Q: The target is a K-box domain-containing protein from Solanum chilense: MDPATTERLSQINQRILNVENERRERQQKLHAFLEHVPAVFPELVEQRIQQLLNQIQTLEEEGRTLSRDKEDLIVRMAFRIRGGNN

The starting nanobody, numbered sequentially, is: QVQLQESGGGLVQAGGSLRLSCAASGRTSSIYTMGWFRQAPGKEREFVATILWSGGYTYYTDSVKGRFTISRDNAKNTVYLQMNSLKPDDTAVYYCAAQEGYPFRLVRPEGIDYWGQGTQVTVSS

Predicted complex (target, then binder):
């Protein structure tokens, strides 16, 4: 594997880890909120839940995109190795 | 005042799918949230999924996210749990749960006002 491809794979892997950590933090925060919902106006509770759910969804979508980008890089690398011998 | 009846459990091979149903009857207009918990032999009952008021918001424990989908049919007072890509670790008795009023403990068993009788889900390897 050439150095440029190794570096790009490393960068994708690092970003995947960071996105998953951020997602997990948001998930834990939402879970804790749902264990002990504060006695405030219901619309504020709904707003907070929706905010955290949206943040989690965005991070999950980013994670899926990164996973696809990683798989595409691995496939392209395998094809380049085979095609480079031609 | 609310009765919950689960159905849809059974034996399935790993990778398979099952759909659980929970029909609510009685004074269902007081229900604030509905959801699913599960209990494996020798373990405590644990949260799986919940659907928050009106069916607009759903929340899942991490181990089932992406594989399980909770939904609600308001016309039938029924909540469903579509379980895909089942694993042996999903083997448990699944309980339907409902909470009245404003939610102070949505994901803990102590916050649940009504329980169904449970339906067994067994996932073989």
């Amino acid at each position: 594997m050439d150095p440029a491809t190794t570096e790009r794979l490393s960068q994708i892997n690092q970003r995947i880890l960071n996105v998953e950590n951020e997602r997990r933090e948001r998930q834990q925060k939402l879970h804790a909120f749902l264990e002990h919902v504060p006695a405030v106006f219901p619309e504020l509770v709904e707003q907070r839940i929706q905010q955290l759910l949206n943040q989690i969804q965005t991070l999950e979508e980013e994670g899926r995109t990164l996973s696809r980008d990683k798989e595409d890089l691995i496939v392209r690398m395998a094809f380049r190795i085979r095609g480079g011998n031609n | 005042q609310v009765q919950l009846q689960e159905s849809g459990g059974g034996l399935v091979q790993a990778g398979g799918s099952l759909r659980l149903s929970c029909a609510a009857s009685g004074r269902t207009s007081s229900i604030y949230t509905m959801g699913w918990f599960r209990q494996a032999p020798g373990k405590e009952r644990e949260f799986v999924a919940t659907i928050l008021w009106s069916g607009g918001y759903t929340y899942y424990t991490d181990s089932v996210k992406g594989r399980f989908t909770i939904s609600r049919d308001n016309a039938k007072n029924t909540v469903y749990l579509q379980m895909n890509s089942l694993k042996p670790d999903d083997t448990a008795v699944y309980y339907c749960a409902a909470q009245e009023g404003y939610p102070f403990r949505l994901v803990r068993p102590e916050g649940i006002d009504y329980w169904g009788q449970g339906t067994q889900v067994t996932v073989s390897s």

A: All structures and outcomes here come from computer prediction, not from experiment.

Q: What does G55→Y/Q99→N/Y102→R/F104→Y do to the nanobody?

A: In CDR3, Y102 rests against target V37, P42 and V45 and hydrogen-bonds to V40's backbone, while F104 touches A39 and pairs backbones with V37. G55 and Q99 make no consistent contact. The result is a large predicted loss, with no reliable placement on the target. Arginine may suit that nonpolar patch poorly, but no change is isolated.

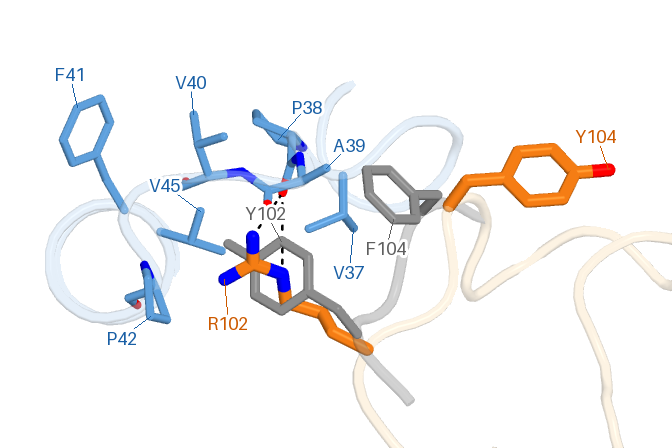
Y102→R/F104→Y near target V37, P42 and V45, with old side chains gray, new ones orange and target residues blue. Here and below, any dashes link polar atoms that lie close in one sampled model; the text goes by what most predictions agree on, which may be fewer bonds.

Q: And S54→K/Y102→K/F104→Y/V107→I?

A: Besides the aromatic pair, this alters S54, which has no stable contact, and V107, which sits against target H31, L34 and E35. It ranks worse. Y104 keeps the backbone bond and I107 keeps valine's partners, but K54 only grazes E46 and K102 packs against P42 alone. Reduced nonpolar coverage may contribute, as may contacts lost by binder W53, Y59 and Y60.

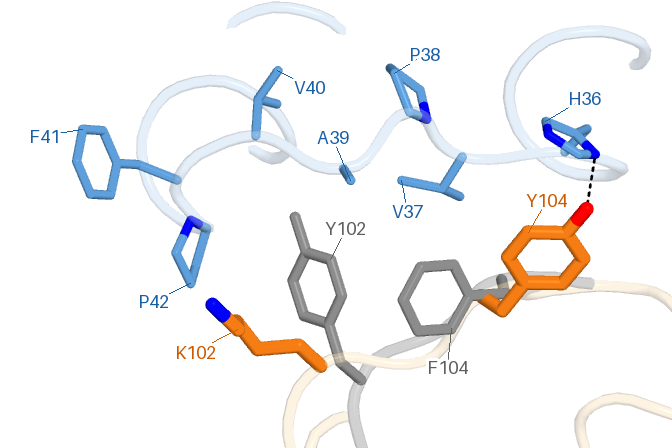
Y102→K/F104→Y beside target V37, A39 and P42.

Q: What about Y59→N/F104→T?

A: Y59, in CDR2, hydrogen-bonds to target Q27 and H31 and lies against both, plus L30 and L34; F104 meets V37 and A39. The predicted effect is strongly negative, and the docking becomes uncertain. Both replacements are smaller and polar, so either could leave nonpolar surface uncovered.

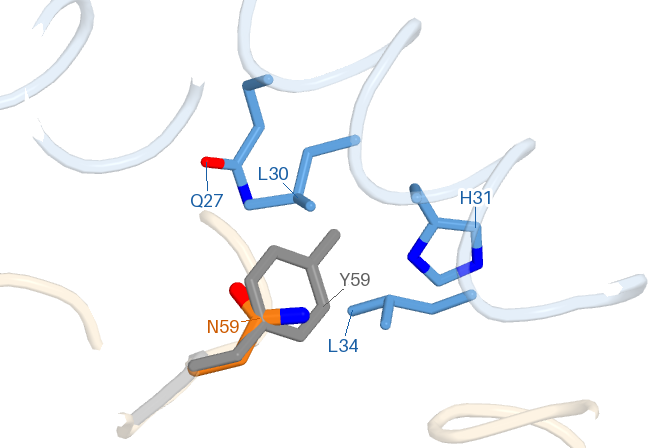
Y59→N, overlaid on the reference pose, near target Q27, L30, H31 and L34.

Q: How does W53→M fare?

A: W53, in CDR2, lies against target E46 and I49 and hydrogen-bonds to E46. The variant ranks worse and has no dependable pose. Methionine lacks both the broad ring and its hydrogen-bond donor, and either could matter.

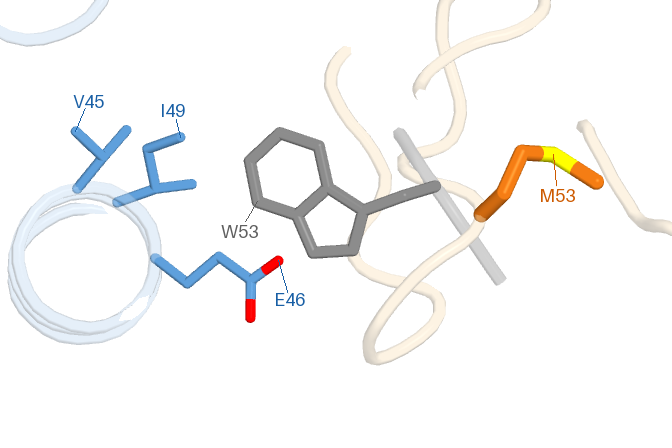
W53→M beside target V45, E46 and I49.

Q: What happens with L52→E/Y59→L/P103→Q/F104→W?

A: L52 touches target I49, Y59 spans Q27 to L34, P103 brushes V37, and F104 pairs with V37's backbone. This is a large predicted loss, leaving the binding mode unresolved. Putting charge beside I49 and removing Y59's hydroxyl are both plausible causes.

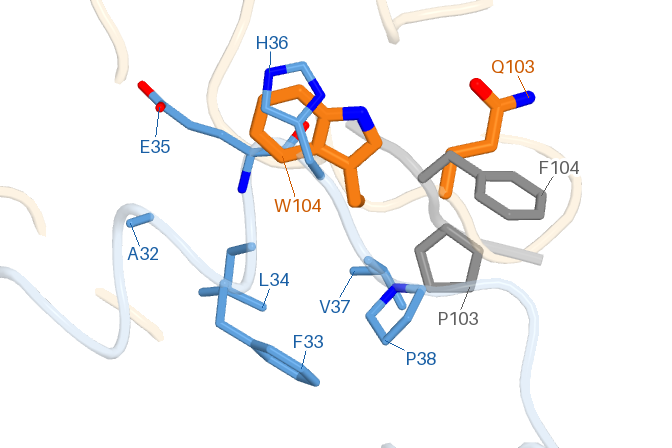
P103→Q/F104→W, superimposed on the reference pose, near target L34, H36 and V37.

Q: And T33→I/S54→K/F104→Y/V107→L?

A: T33 and S54 have no regular partners; F104 meets target V37 and A39, and V107 meets H31, L34 and E35. It ranks far worse, with no trustworthy arrangement to explain which change matters.

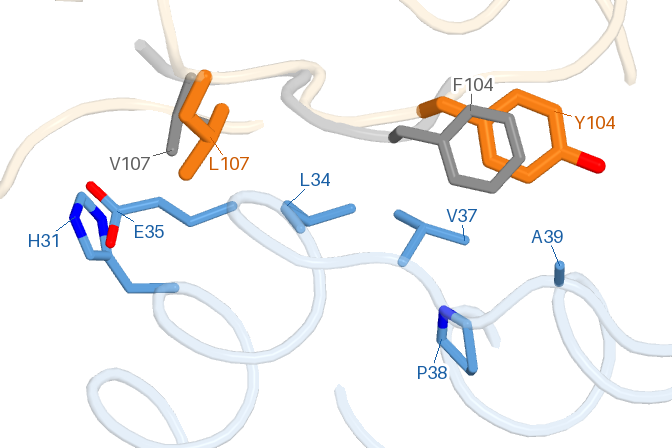
F104→Y/V107→L near target H31, L34, E35 and V37.

Q: What does Y59→L/P103→M give?

A: It replaces the tyrosine bonded to target Q27 and H31 and the proline skimming V37. A large predicted loss follows, and the pose is uncertain. Leucine cannot make those hydrogen bonds, while removing proline may loosen CDR3.

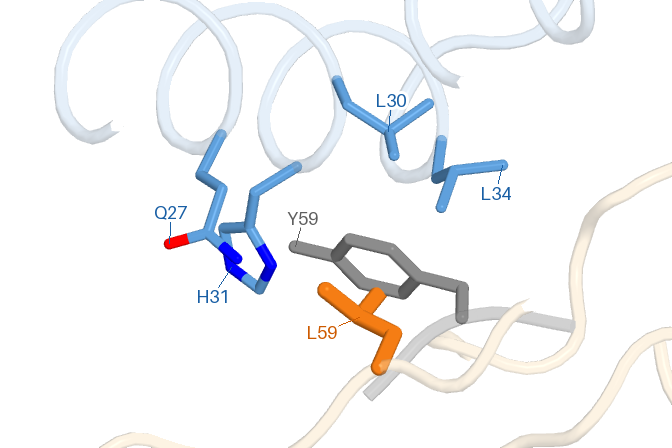
Y59→L facing target Q27, L30, H31 and L34.

Q: What about just F104→Y/V107→L?

A: These CDR3 residues cover the target from H31 to A39. The predicted effect is strongly negative, with no settled pose. Y104 keeps its backbone bond in the variant containing I107, which casts some suspicion on leucine.

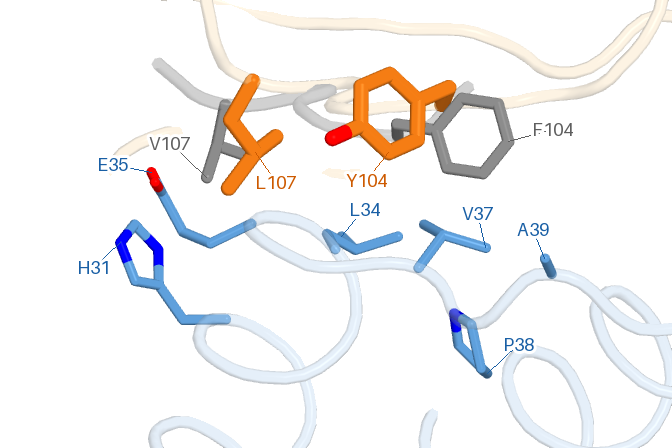
F104→Y/V107→L beside target L34, E35, V37 and A39.

Q: How does Y59→W compare?

A: It enlarges the ring that sits against target Q27, L30, H31 and L34. The variant ranks far worse and cannot be placed reliably. Aromatic character alone seems insufficient; the site probably favors tyrosine's shape and hydroxyl.

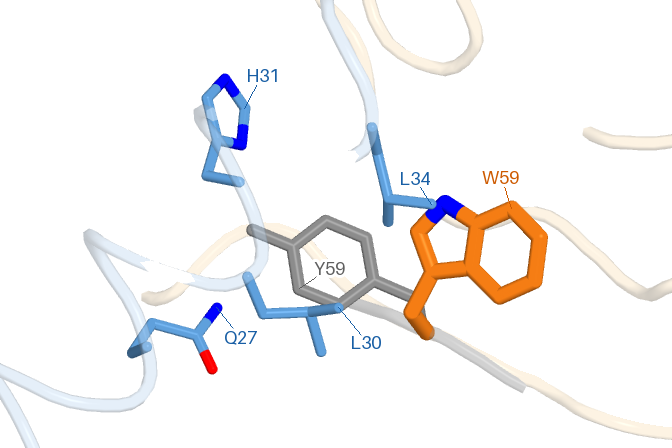
Y59→W, laid onto the reference pose, among target Q27, L30, H31 and L34.

Q: And L52→R/P103→R/F104→Y/V107→S?

A: The originals touch target I49, V37, A39 and the H31/L34/E35 patch. The outcome is a large predicted loss without a clear pose. Adding polar groups at several largely nonpolar contacts may be costly, though their effects cannot be separated.

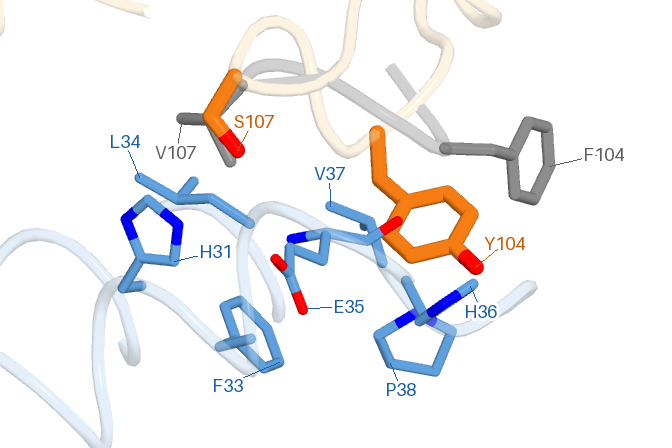
F104→Y/V107→S, overlaid on the reference pose, near target H31, L34, E35 and V37.

Q: What does V107→L do alone?

A: Valine nestles against target H31, L34 and E35. Leucine ranks far worse, and the complex is poorly defined, so this change could account for the earlier losses that include it. Valine and isoleucine both branch next to the backbone, a shape this spot may prefer.

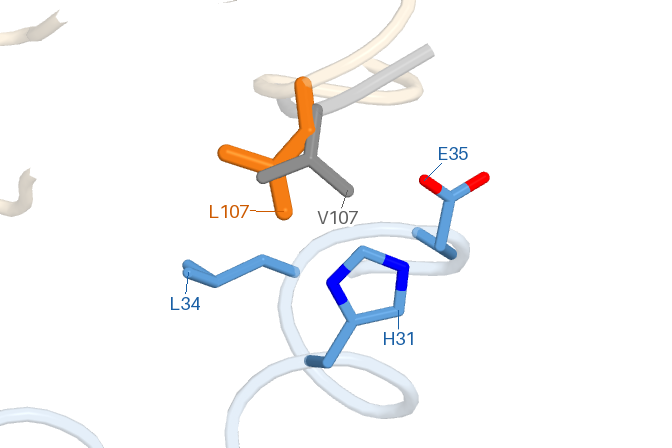
V107→L against target H31, L34 and E35.

Q: What about Q99→A/P103→R/F104→Y/V107→M?

A: Q99 has no lasting contact, P103 and F104 adjoin target V37, and V107 covers H31, L34 and E35. The predicted effect is strongly negative, with no convincing pose. Unbranched methionine fits the shape explanation, but the other changes could be responsible.

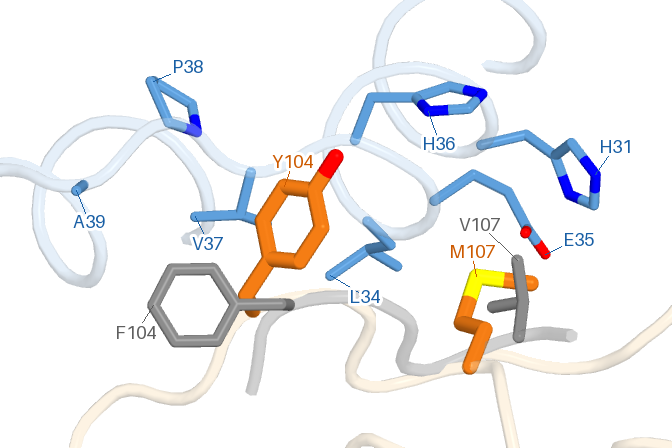
F104→Y/V107→M near target H31, L34, E35 and V37.

Q: And Y57→E/Y59→L/P103→V/R108→K?

A: Y57 hydrogen-bonds to target Q50, Y59 bonds to Q27 and H31, P103 grazes V37, and R108 forms a salt bridge with E35. It ranks worse, and its placement is doubtful. Losing both CDR2 rings may matter, although lysine preserves the positive charge at 108.

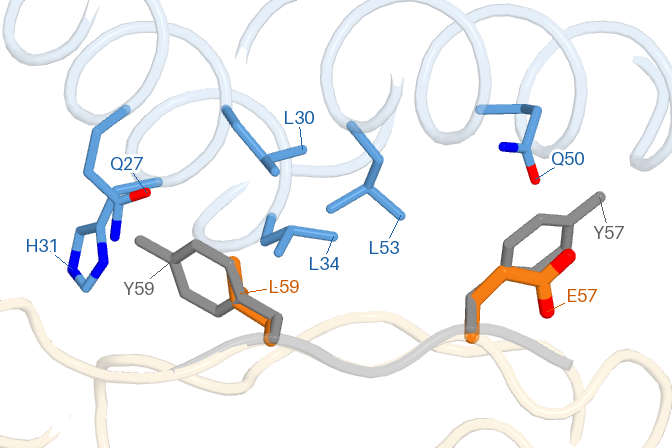
Y57→E/Y59→L, superimposed on the reference pose, near target Q27, H31, Q50 and L53.

Q: What comes of L52→I/T58→V/E100→V/Y102→M?

A: L52 touches target I49, T58 skims L53, E100 has no consistent partner, and Y102 covers V37, P42 and V45. This is a predicted gain and becomes the reference. I52 and V58 keep their predecessors' contacts, V100 gains none, and M102 rests on P42 and V45, without the V40 bond. Binder Y32 and S54 gain hydrogen bonds to target E46 as W53 stops packing there. That rearrangement may help, but no single change earns the credit.

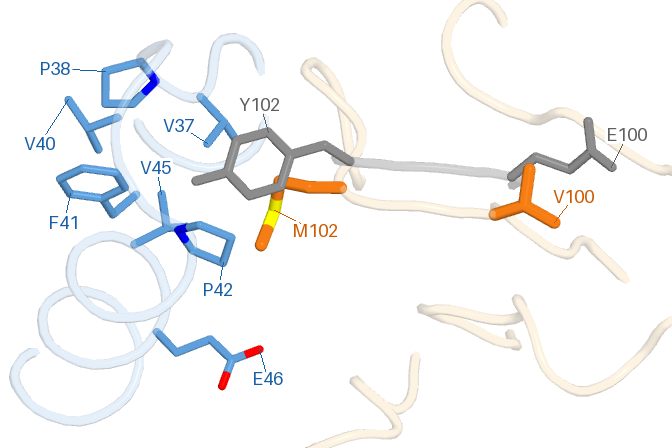
E100→V/Y102→M near target V37, P42, V45 and E46.

Q: From there, what does M102→L do?

A: M102 lies against target P42 and V45. Leucine ranks worse. It touches the same residues, so the contacts don't explain the difference; methionine's longer, flexible chain may simply fit better.

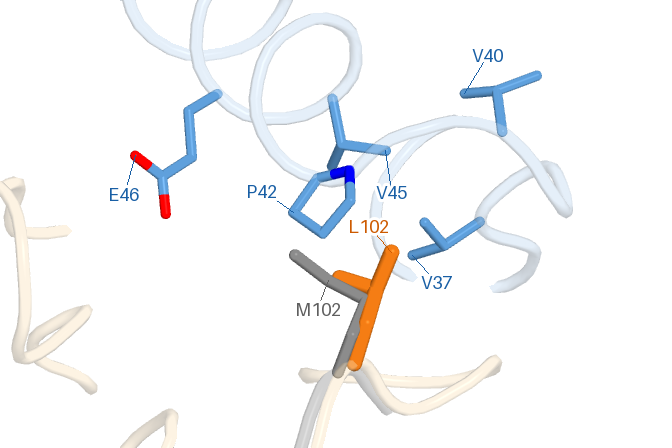
M102→L beside target V37, P42 and V45.

Q: And Y32→F/R105→F?

A: Y32, in CDR1, hydrogen-bonds to target E46, and R105 leans on E35. The pair brings a large predicted loss. F32 hardly reaches E46, F105 meets E35 and H36, and binder K65 loses its bond to Q27. Removing a hydroxyl and a positive charge near glutamates may outweigh the added packing.

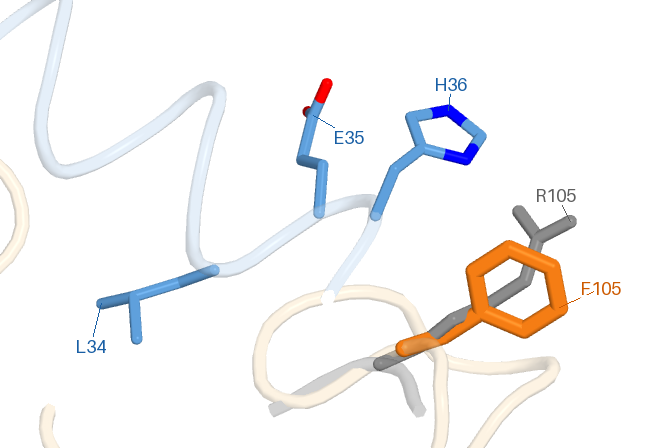
R105→F next to target L34, E35 and H36.

Q: How about Y32→L/Y59→R?

A: These tyrosines supply hydrogen bonds to target E46 and to Q27 and H31, respectively. The variant ranks far worse, with its orientation unresolved. Leucine cannot bond to E46, and arginine probably matches L30 and L34 less well than a ring does.

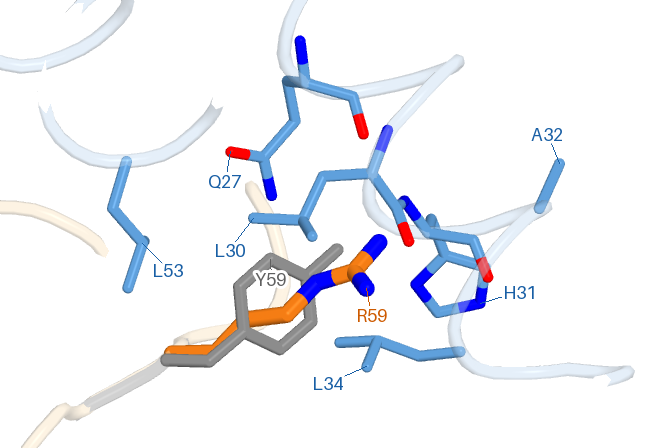
Y59→R, laid onto the reference pose, near target Q27, L30, H31 and L34.

Q: What does Y57→M do?

A: In the reference, Y57 hydrogen-bonds to target Q50 and lies against Q50 and L53. The predicted effect is positive, and the change is carried forward. M57 reaches E46, I49, Q50 and L53, while binder I52 loses contact with I49. Broader packing along the helix seems to outweigh the lost hydrogen bond.

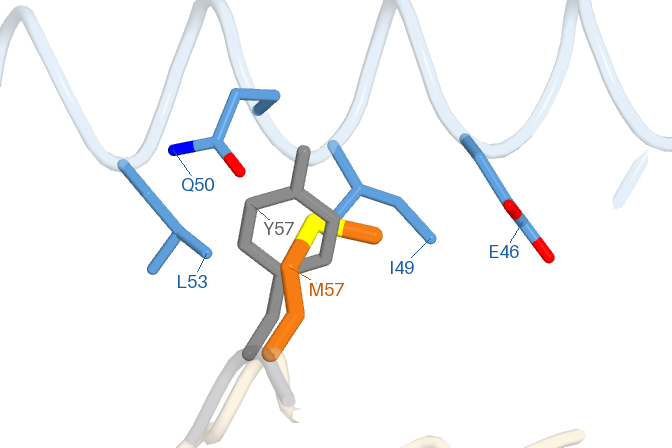
Y57→M along target E46, I49, Q50 and L53.

Q: And Q99→N/L106→M?

A: Q99 has no stable partner, while L106 pairs backbones with target L34 and touches L34 and V37. This variant ranks better and becomes the reference. N99 also has no regular contact, and M106 keeps both interactions with L34 but leaves V37. Binder M102 now reaches V37, and I52 meets E46. The loops may settle more favorably, though neither change is isolated.

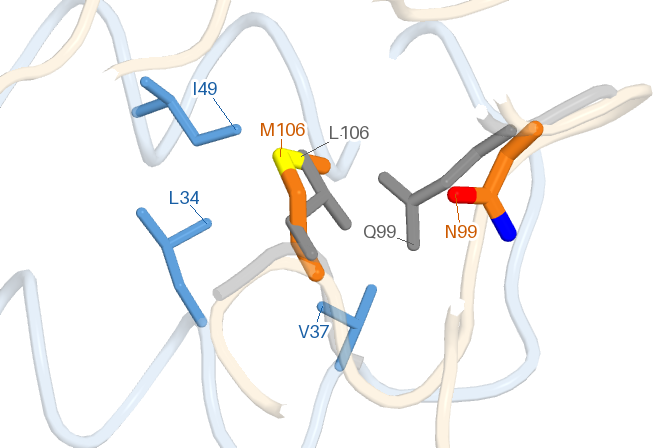
Q99→N/L106→M near target L34, V37 and I49.

Q: Which design is best overall?

A: The one carrying L52→I/Y57→M/T58→V/Q99→N/E100→V/Y102→M/L106→M. It ranks far better than the start, with moderate confidence in its predicted interface.

Its sequence is: QVQLQESGGGLVQAGGSLRLSCAASGRTSSIYTMGWFRQAPGKEREFVATIIWSGGMVYYTDSVKGRFTISRDNAKNTVYLQMNSLKPDDTAVYYCAANVGMPFRMVRPEGIDYWGQGTQVTVSS

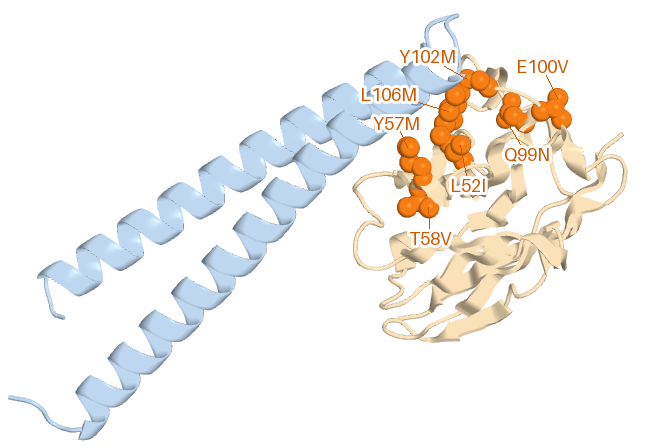
The final complex, with the target pale blue, the binder pale orange and side chains that differ from the start as orange spheres.

Q: What does this target want from a binder?

A: The predictions favor close nonpolar packing supported by well-placed hydrogen bonds. Binder Y59 suits target Q27, L30, H31 and L34, and every variant replacing it ranks lower. V107 supplies a compact, branched side chain against H31, L34 and E35. Flexible methionine suits position 57, along target E46 to L53, and position 102, over V37, P42 and V45. Binder F104 and M106 pair backbones with target V37 and L34.

Around that core, the favored design offers binder Y32's hydroxyl to target E46 and places R105 and R108 beside E35. Its framework contributes too: Y60 and K65 bond to target Q27, while D62 and K65 form salt bridges with R23 and E60.

The predictions disfavor tryptophan at binder position 59, leucine at 107 or 102, and methionine at 53, although W53 is tested only in the starting design. Combined changes also suggest, less firmly, avoiding charge at 52 or 102, replacing P103, or removing the polar groups of Y32 and R105.